# Fitting a nanobody to the helices of a RelE/ParE toxin

A tyrosine stands out from one helix of the target, a RelE/ParE family toxin from a type II toxin-antitoxin system of Saprospirales. Beside it lie a tryptophan and a second helix that mixes aliphatic side chains with glutamates. The binder is a nanobody, numbered sequentially along its chain rather than by an antibody scheme. Every structure and every shift in binding described here comes from computation, not measurement.

Target sequence: MALRLEWTERAIIHLEELLNYWEDRNASKTYSLKLYSWIQTALKLLSYYPKSGRKTDNKRLFKKTVKDYFIYYTFDTNTLTIIAIIDIRRDPEYLKKFENIKIRH

Starting nanobody: EVQLVESGGGLVQPGGSLRLSCAASGGPSSFYGMGWFRQAPGKEREFVAAIRLDGFFKAYADSVKGRFTISADNSKNTAYLQMNSLKPEDTAVYYCAKNLRTKPEDWGQGTLVTVSS

In silico complex, binder last:
């Protein structure tokens, strides 16, 4: 049975920002719609197979790659929680720092 | 240009309920997000809740979880915010924003919610 998806405030803001970025940059929704669809597909698969992402140094934090982005998430018995969506080309020190932040359930 | 119209604000006693609406026109019909921010006098705006109109993604600020419920009617390009168990600290002007954009032209005019005995 699929886990229920929940979103943090940070994660939904990240989603809107990345979609806005591509829409504005391209003056078109074509890529932002594809990216949104790919994210939806990835999250649906994770809701059935939450361990299929990669573990980070934080034992409770996982990440999944979708195009140029890491989707960071945690999960428990019933829920998959989306923590952040971050461009994988960010400074490695930024990504490492983020992966050490405290995660609440 | 996207036009957003908030409605449903008013005066209510603590513990009461209100339902806010945000109707968008002129936007794309395929998908977009709608979000609520609020701003009390002398304070910075703060995030309240957001939904993608297909209903797949939604989120809440910690301060409103369990009390507020966001929903959407995709056929009407309208988002709703059901606010229950209202507290005096919820007093603010509530704004909706398409795609959570931060520029003033992307926000509605706001609707005042006052929670006071």
């Amino acid at each position: 049975m699929a886990l229920r998806l929940e979103w943090t405030e940070r994660a939904i803001i990240h989603l809107e920002e990345l979609l806005n970025y591509w829409e504005d940059r391209n003056a078109s929704k074509t890529y932002s719609l594809k990216l949104y669809s790919w994210i939806q597909t990835a999250l649906k698969l994770l809701s059935y197979y939450p361990k299929s992402g990669r573990k980070t140094d934080n034992k409770r934090l996982f990440k999944k790659t979708v195009k140029d982005y890491f989707i960071y998430y945690t999960f428990d018995t019933n829920t998959l929680t989306i923590i952040a969506i971050i461009d994988i080309r960010r400074d490695p020190e930024y990504l490492k720092k983020f992966e050490n932040i405290k995660i609440r359930h | 240009e996207v036009q957003l119209v908030e409605s449903g604000g008013g005066l209510v006693q603590p513990g009461g309920s209100l339902r806010l609406s945000c109707a968008a026109s002129g936007g794309p019909s395929s998908f977009y997000g709608m979000g609520w921010f609020r701003q009390a006098p002398g304070k910075e705006r703060e995030f309240v809740a957001a939904i993608r109109l297909d209903g797949f993604f939604k989120a809440y600020a910690d301060s409103v979880k369990g009390r507020f419920t966001i929903s959407a009617d995709n056929s009407k390009n309208t988002a709703y915010l059901q606010m229950n168990s209202l507290k005096p600290e919820d007093t603010a002007v509530y704004y909706c924003a398409k795609n959570l954009r931060t520029k003033p032209e992307d926000w509605g005019q706001g609707t005042l919610v006052t929670v006071s005995s």

At the outset, the binder's CDR2 lies against target Trp7, Tyr36 and Gln40, while CDR3 reaches Asn20, Glu23 and Asp24. Edits always refer to the binder, and each variant is compared with the parent sequence, the best design up to that point.

## 1. Phe31Pro/Asp54Val/Phe57Tyr

Against the target, Phe31Pro/Asp54Val/Phe57Tyr is predicted to perform far worse than the parent sequence. The parent's Phe31, in CDR1, rests on target Leu33 and Tyr36. In CDR2, Asp54 hydrogen-bonds to Tyr36 and Gln40, and Phe57 sits among Trp7, Leu15, Tyr36, Gln40 and Leu43. The variant has no reliable binding geometry. A lost ring, lost hydrogen bonds or a hydroxyl in mostly nonpolar surroundings could each contribute.

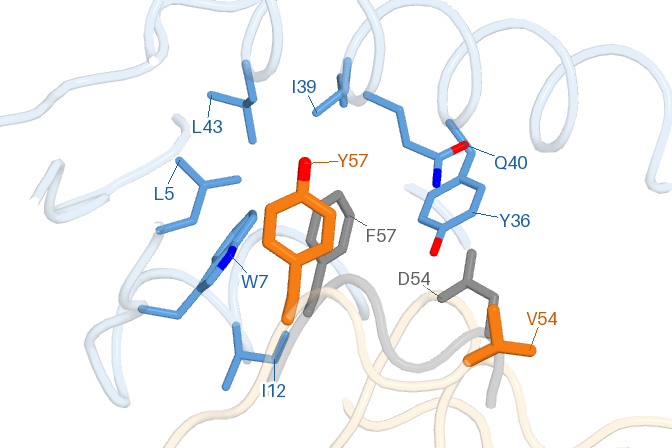
Phe57Tyr and Asp54Val are overlaid on the parent's pose near target Trp7, Tyr36 and Gln40, with old side chains gray, new ones orange and target residues blue. Dashes in these pictures mark polar contacts in a single prediction; the text follows the consensus of the predictions, so the two can differ.

## 2. Lys58Thr/Thr102Gly

Within the binder, Lys58Thr/Thr102Gly sharply decreases predicted affinity for the target. Lys58 of CDR2 only grazes target Trp7, and Thr102 of CDR3 has no lasting partner, yet the variant cannot be placed with confidence. The contacts do not explain the loss.

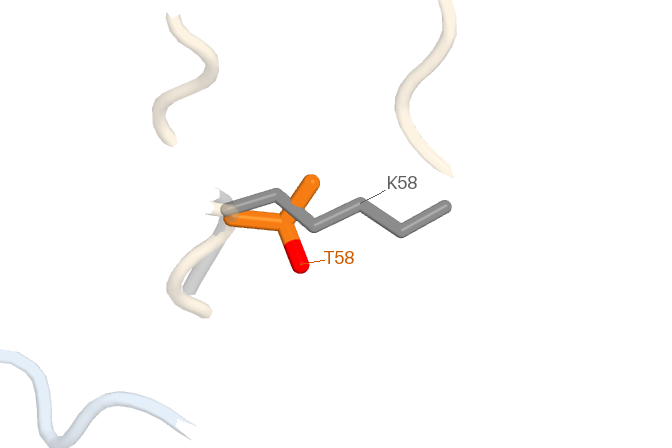
Lys58Thr is overlaid on the parent's pose, with no target residue near enough to draw.

## 3. Asp54Val/Asn99Pro

Asp54Val/Asn99Pro probably binds far more loosely than the parent sequence, by prediction. Valine cannot reproduce the side-chain hydrogen bonding of Asp54 at target Tyr36 and Gln40. Proline restricts the CDR3 backbone where Asn99 forms a main-chain hydrogen bond to target Asn20. No dependable pose emerges, and either edit may be responsible.

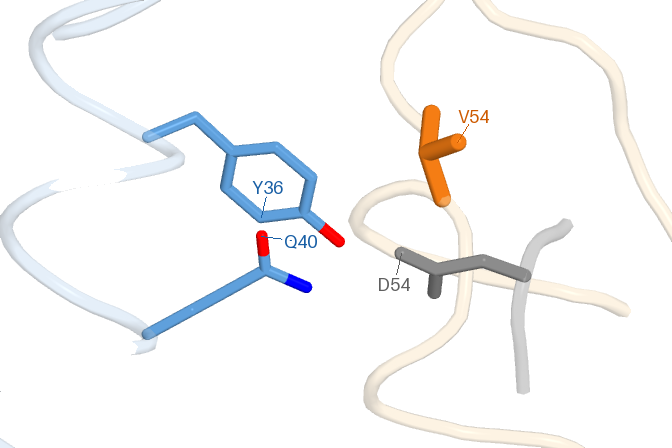
Asp54Val is shown with target Tyr36 and Gln40.

## 4. Arg52Leu/Arg101Gly/Thr102Gly

In modelled binding, Arg52Leu/Arg101Gly/Thr102Gly is improved. Arg52 of CDR2 forms a salt bridge with target Glu16 and leans on Tyr36, whereas leucine settles against Ile12 and Leu15. Gly101 gives up the arginine's bonds to target Asn20, Glu23 and Asp24, and position 102 stays out of steady contact. Elsewhere, binder Lys65 gains a salt bridge to Glu6 and Leu53 meets Tyr36, while Asp54 releases Gln40 and Asn99 releases Asn20.

Burying nonpolar surface may be worth more here than the surrendered ion pairs, which must compete with water. Thr102Gly also appears in variant 2, so its effect seems to depend on its companions. This variant becomes the parent sequence.

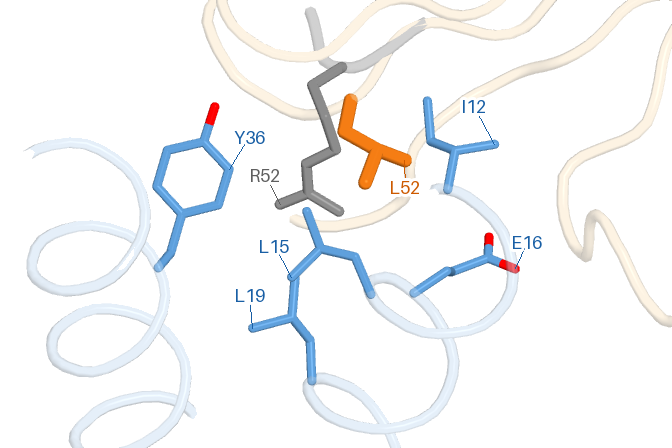
Arg52Leu is shown among target Ile12, Leu15, Glu16 and Tyr36.

## 5. Phe56Tyr/Phe57Val

Phe56Tyr/Phe57Val outperforms the parent sequence in the prediction. Phe56 lies on target Leu5, Gln40 and Lys44, but the tyrosine merely brushes Tyr36 and Gln40. Val57 keeps the ring's contacts with Trp7, Leu15 and Tyr36, leaves Ile39 and Gln40, and adds Ile12. Binder Leu52 takes over from Leu53 against Tyr36. A compact side chain at 57 may let CDR2 seat better on this hydrophobic patch, although neither edit is tested alone. Both are carried forward.

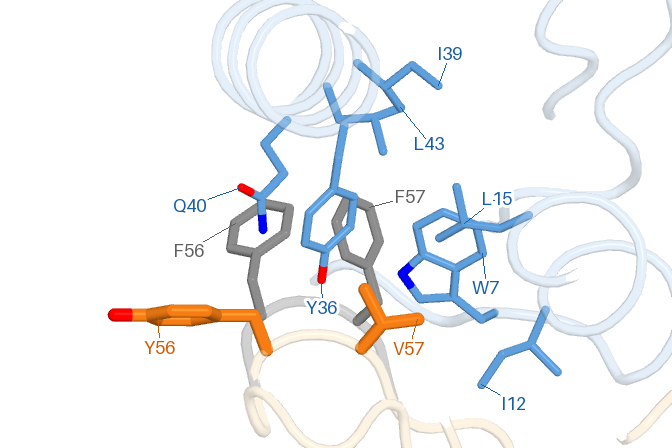
Phe57Val and Phe56Tyr are shown with target Trp7, Ile12, Leu15, Tyr36 and Gln40.

## 6. Ala59Tyr/Gly101Tyr

Ala59Tyr/Gly101Tyr greatly lowers the binder's computed affinity. Ala59 of CDR2 fits against target Trp7 and Ile12, and Gly101 skims Ile13, Glu16 and Glu17. With tyrosine at both positions, no convincing complex forms. Crowding is a plausible cause, since large rings replace very small residues close to the target.

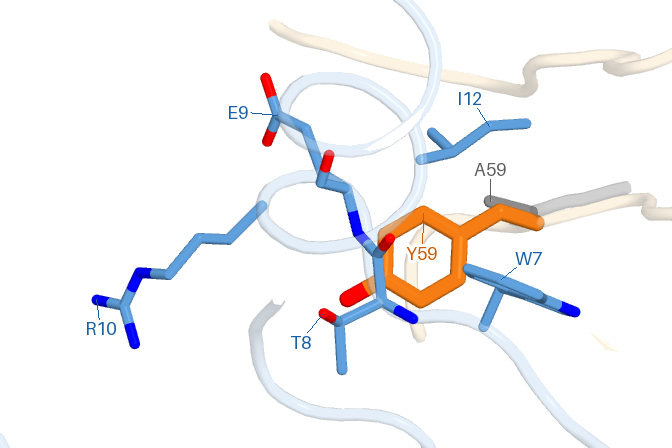
Ala59Tyr is overlaid on the parent's pose beside target Trp7, Thr8, Glu9 and Ile12.

## 7. Gly33Leu/Asp54Val/Pro104Trp

The prediction marks Gly33Leu/Asp54Val/Pro104Trp as probably tighter than the parent sequence. Gly33 of CDR1 hardly reaches target Glu16, whereas leucine covers Ile12, Ile13 and Glu16. Val54 still lies on Tyr36 and hydrogen-bonds to it through the backbone. In CDR3, Trp104 replaces an unengaged proline, hydrogen-bonding to Glu9 and resting on Ile13. Binder Phe31 takes over target Leu19 and Glu23 from binder Tyr32 and adds target Ser32.

Covering the target's isoleucines probably helps. Asp54Val, present in variants 1 and 3, is tolerated here, perhaps because the aspartate has already lost its bond to Gln40. All three edits enter the parent sequence.

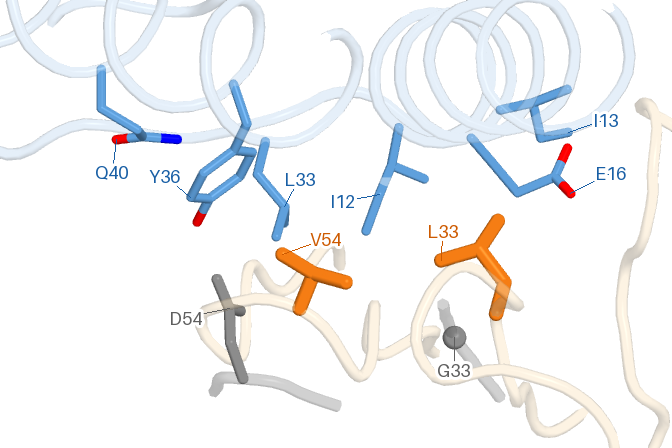
Asp54Val and Gly33Leu are shown with target Ile12, Ile13, Glu16 and Tyr36.

## 8. Pro28Thr/Val57Ile/Leu100Ser

As for predicted binding, Pro28Thr/Val57Ile/Leu100Ser is essentially unchanged. Position 28 stays clear of the target, and position 100 only brushes Glu16 as serine, much as it does as leucine. Ile57 retains target Trp7, Ile12 and Tyr36 but not Leu15, suggesting that either branched aliphatic residue suits the patch. Hydrogen bonds from binder Ser30 to Glu23 and Gly102 to Glu17 appear, while that from Gly101 to Glu16 disappears. The parent sequence stays.

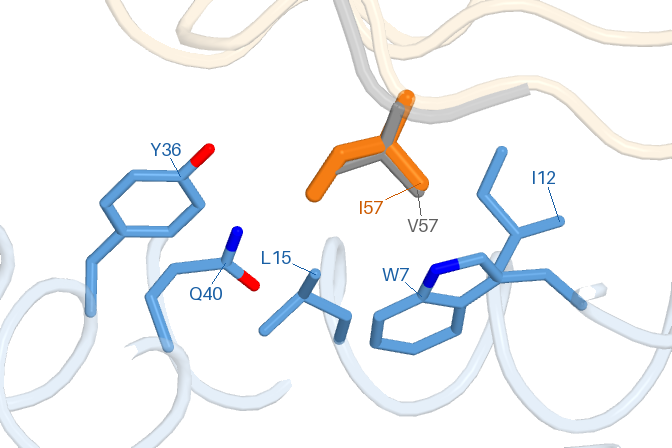
Val57Ile is shown with target Trp7, Ile12, Leu15 and Tyr36.

## 9. Phe31Gln/Gly101Gln/Gly102Pro

Against the target, Phe31Gln/Gly101Gln/Gly102Pro is expected to fare worse than the parent sequence. Phe31 spans target Leu19, Glu23, Lys29, Ser32 and Leu33, but glutamine only grazes Glu16. Both glycines lose their backbone hydrogen bonds to Glu16: Gln101 lies on Glu17 instead, and Pro102, which has no amide hydrogen to donate, disengages. The decline could reflect lost nonpolar packing, lost backbone bonds or both.

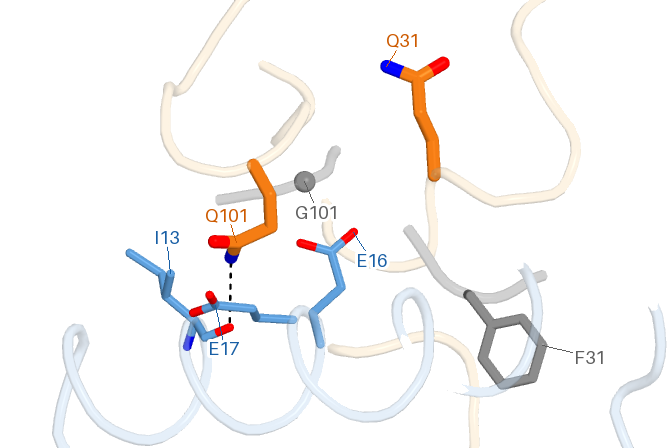
Phe31Gln and Gly101Gln are shown with target Ile13, Glu16 and Glu17, the parent overlaid on the new pose.

## 10. Phe31Ile/Asn99Ser/Gly102Ala

Phe31Ile/Asn99Ser/Gly102Ala leaves predicted affinity about where it was. Ile31 keeps target Leu19, Glu23 and Lys29, gives up Ser32 and Leu33, and adds backbone hydrogen bonds to Asn20 and Glu23. Position 99 remains marginal. Ala102 preserves the backbone bond to Glu16 and also meets Glu17. Set beside variant 9, this suggests that nonpolar character at 31 and an available amide at 102 matter more than exact identity. The edits are not kept.

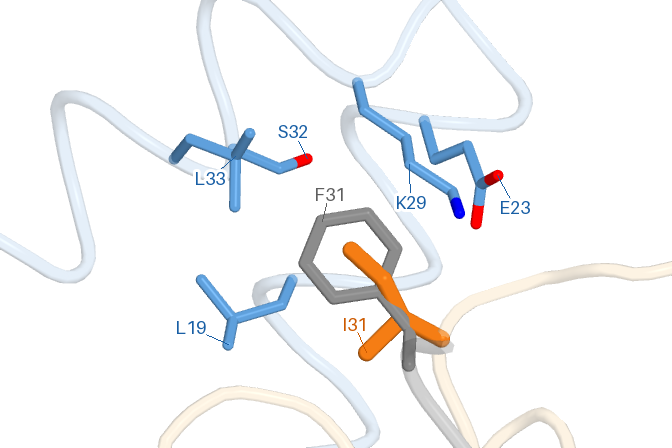
Phe31Ile is shown with target Leu19, Glu23, Lys29, Ser32 and Leu33.

## 11. Lys58Thr/Asn99Pro

By computation, Lys58Thr/Asn99Pro is probably indistinguishable from the parent sequence. Position 58 skims target Trp7 and Ile12 either way, and position 99 stays at the fringe of Glu16. Binder Ser30 gains a hydrogen bond to Glu23 as Gly101 loses its bond to Glu16. These edits accompany large losses in variants 2 and 3, so background seems to matter; Asn99, for instance, no longer has a bond to Asn20 to lose. The parent sequence stands.

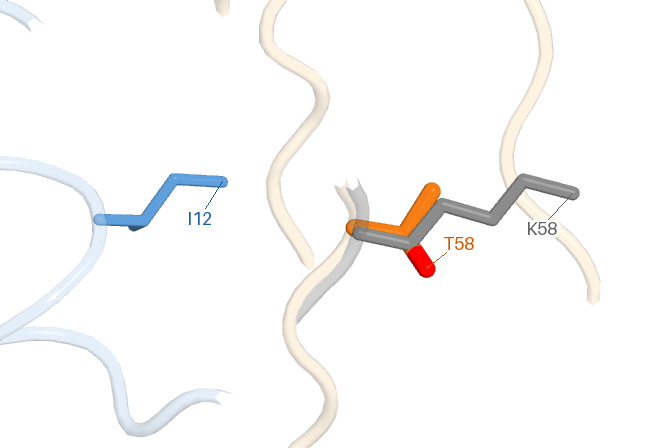
Lys58Thr is shown near target Ile12.

## 12. Ala50Leu/Lys58Glu

In the model, binding of Ala50Leu/Lys58Glu is severely impaired. Ala50 of CDR2 touches target Ile12, and leucine extends to Glu9 as well, but binder Ala59 loses both Trp7 and Ile12. The larger side chain may prop the surfaces apart. Glu58 remains as peripheral as the lysine, though its negative charge could be unwelcome near a glutamate-rich face.

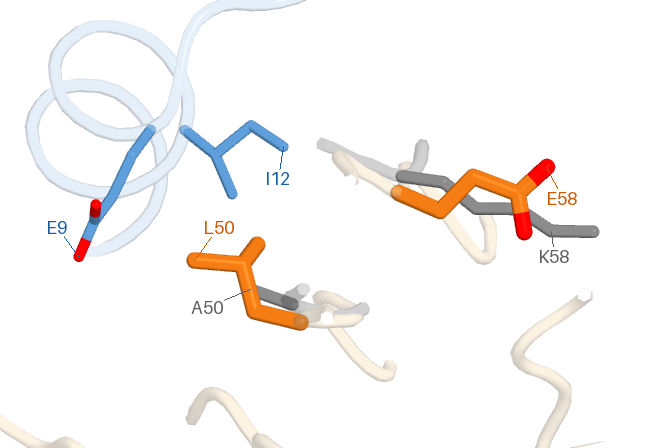
Ala50Leu and Lys58Glu are shown with target Glu9 and Ile12.

## 13. Leu33Trp/Trp104Phe

Leu33Trp/Trp104Phe is predicted to fall far below the parent sequence, with no trustworthy pose. Binder Leu33 fits against target Ile12, Ile13 and Glu16, where an indole may be too large. Phenylalanine at 104 might still cover Ile13, but it lacks the ring NH needed to hydrogen-bond to Glu9. The two effects cannot be separated here.

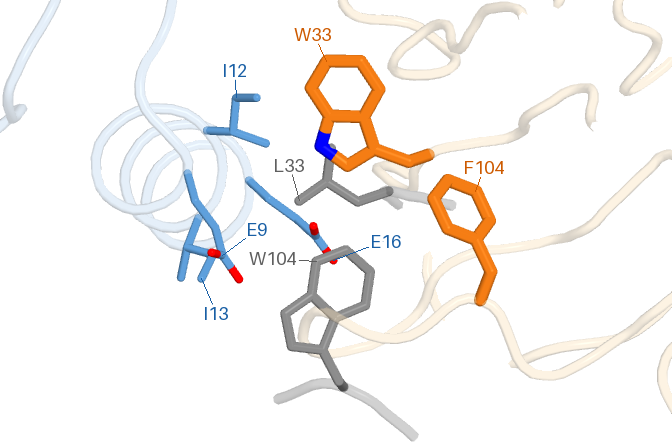
Leu33Trp and Trp104Phe are shown with target Glu9, Ile12, Ile13 and Glu16.

## 14. Ser30Asn/Tyr32Gln/Trp104Arg

Within the binder, Ser30Asn/Tyr32Gln/Trp104Arg does not appreciably alter computed affinity. CDR1 positions 30 and 32 stay in glancing contact with target Lys29 and Glu16, respectively. Arg104 abandons Glu9 and Ile13, and binder Ala50 leaves Ile12, but binder Leu100 reaches Ile13 and Leu33 gains a backbone bond to Glu16. Trp104 thus appears replaceable, which points to Leu33Trp as the likelier problem in variant 13. The parent sequence is retained.

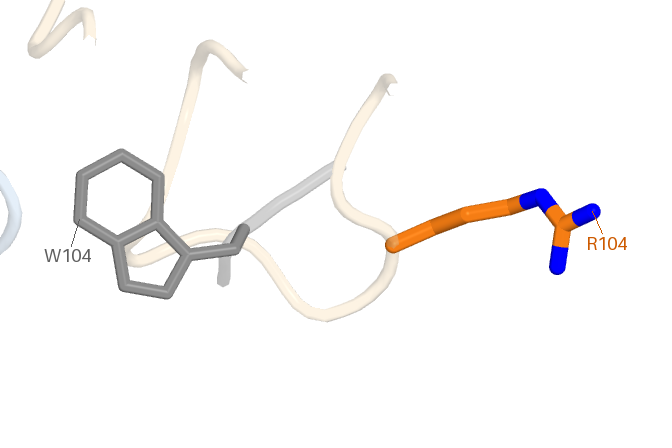
Trp104Arg is shown with the parent overlaid on the new pose and no target residue within drawing range.

## 15. Val54Tyr/Val57Tyr/Gly102Ala

Val54Tyr/Val57Tyr/Gly102Ala is modelled as probably far looser than the parent sequence, and its position on the target is unresolved. Val54 lies on target Tyr36, Val57 nestles among Trp7, Ile12, Leu15 and Tyr36, and Gly102 bonds to Glu16. Because Gly102Ala is tolerated in variant 10, suspicion falls on the tyrosines. Tyr57 also occurs in variant 1, consistent with a poor fit for a large, polar-tipped ring.

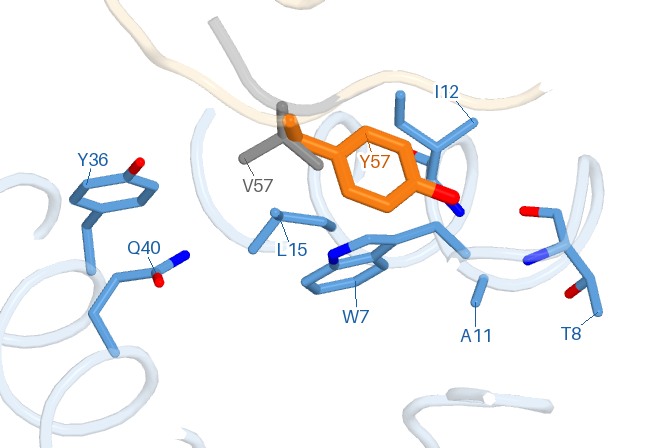
Val57Tyr is overlaid on the parent's pose among target Trp7, Ile12, Leu15 and Tyr36.

## 16. Ser30Arg/Gly102Arg

Predicted binding of Ser30Arg/Gly102Arg is weakened. Ser30 only brushes target Lys29, whereas Arg30 forms a salt bridge with Asp24. Arg102 pairs with Glu17 but forfeits the glycine's backbone bond to Glu16, and binder Ala50 slips off Ile12. The new ion pairs, probably exposed to water, seem not to repay these losses. The edits are discarded.

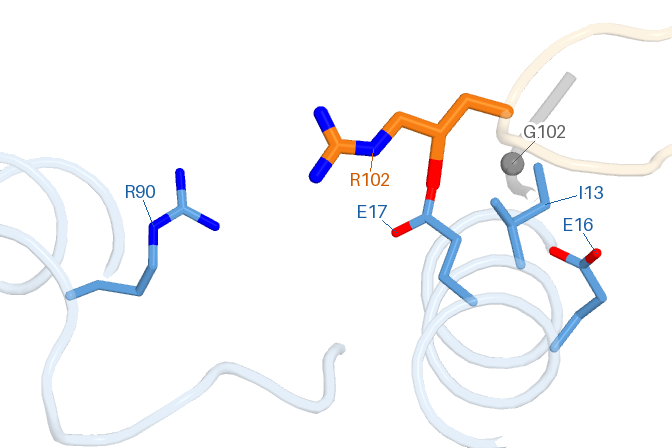
Gly102Arg is shown with target Ile13, Glu16, Glu17 and Arg90.

## What the target asks of a binder

The best design is variant 7, which carries Gly33Leu/Arg52Leu/Asp54Val/Phe56Tyr/Phe57Val/Arg101Gly/Thr102Gly/Pro104Trp. It is predicted to bind far better than the starting nanobody, with a confidently modelled interface.

Its sequence: EVQLVESGGGLVQPGGSLRLSCAASGGPSSFYLMGWFRQAPGKEREFVAAILLVGYVKAYADSVKGRFTISADNSKNTAYLQMNSLKPEDTAVYYCAKNLGGKWEDWGQGTLVTVSS

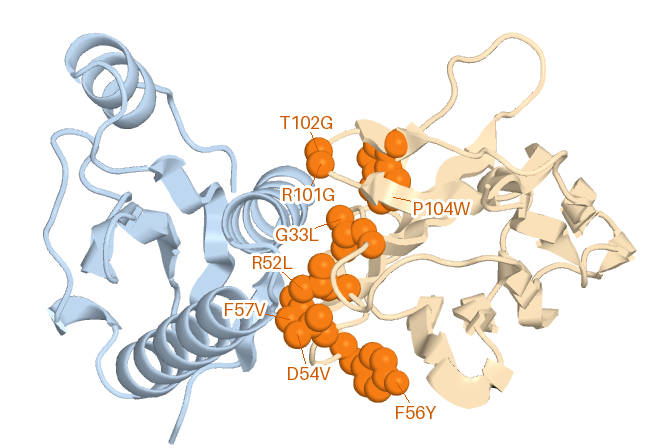
The whole complex is shown with the target pale blue, the binder pale orange and the side chains that differ from the start as orange spheres.

The predictions favor covering target Trp7, Ile12, Ile13, Leu15 and Tyr36 with medium-sized aliphatic side chains: leucine at binder positions 33 and 52, valine at 54, and valine or isoleucine at 57. Alanine suits the close approach at 50 and 59, and phenylalanine or isoleucine at 31 covers target Leu19 and Lys29.

At the polar rim, the predictions favor small residues at binder 101 and 102, whose backbone can reach target Glu16. Framework Phe47 rests on Glu9 and Lys65 pairs with Glu6. Trp104 adds contacts but appears optional, and positions 28, 99 and 100 tolerate change in this background.

The variants to avoid are those with added bulk at binder 50 or 59, tryptophan at 33, tyrosine at 54 or 57, glutamine at 31 with proline at 102, or arginines at 30 and 102. Since edits always come in groups, these preferences are inferences, but together they favor close nonpolar fit over extra salt bridges.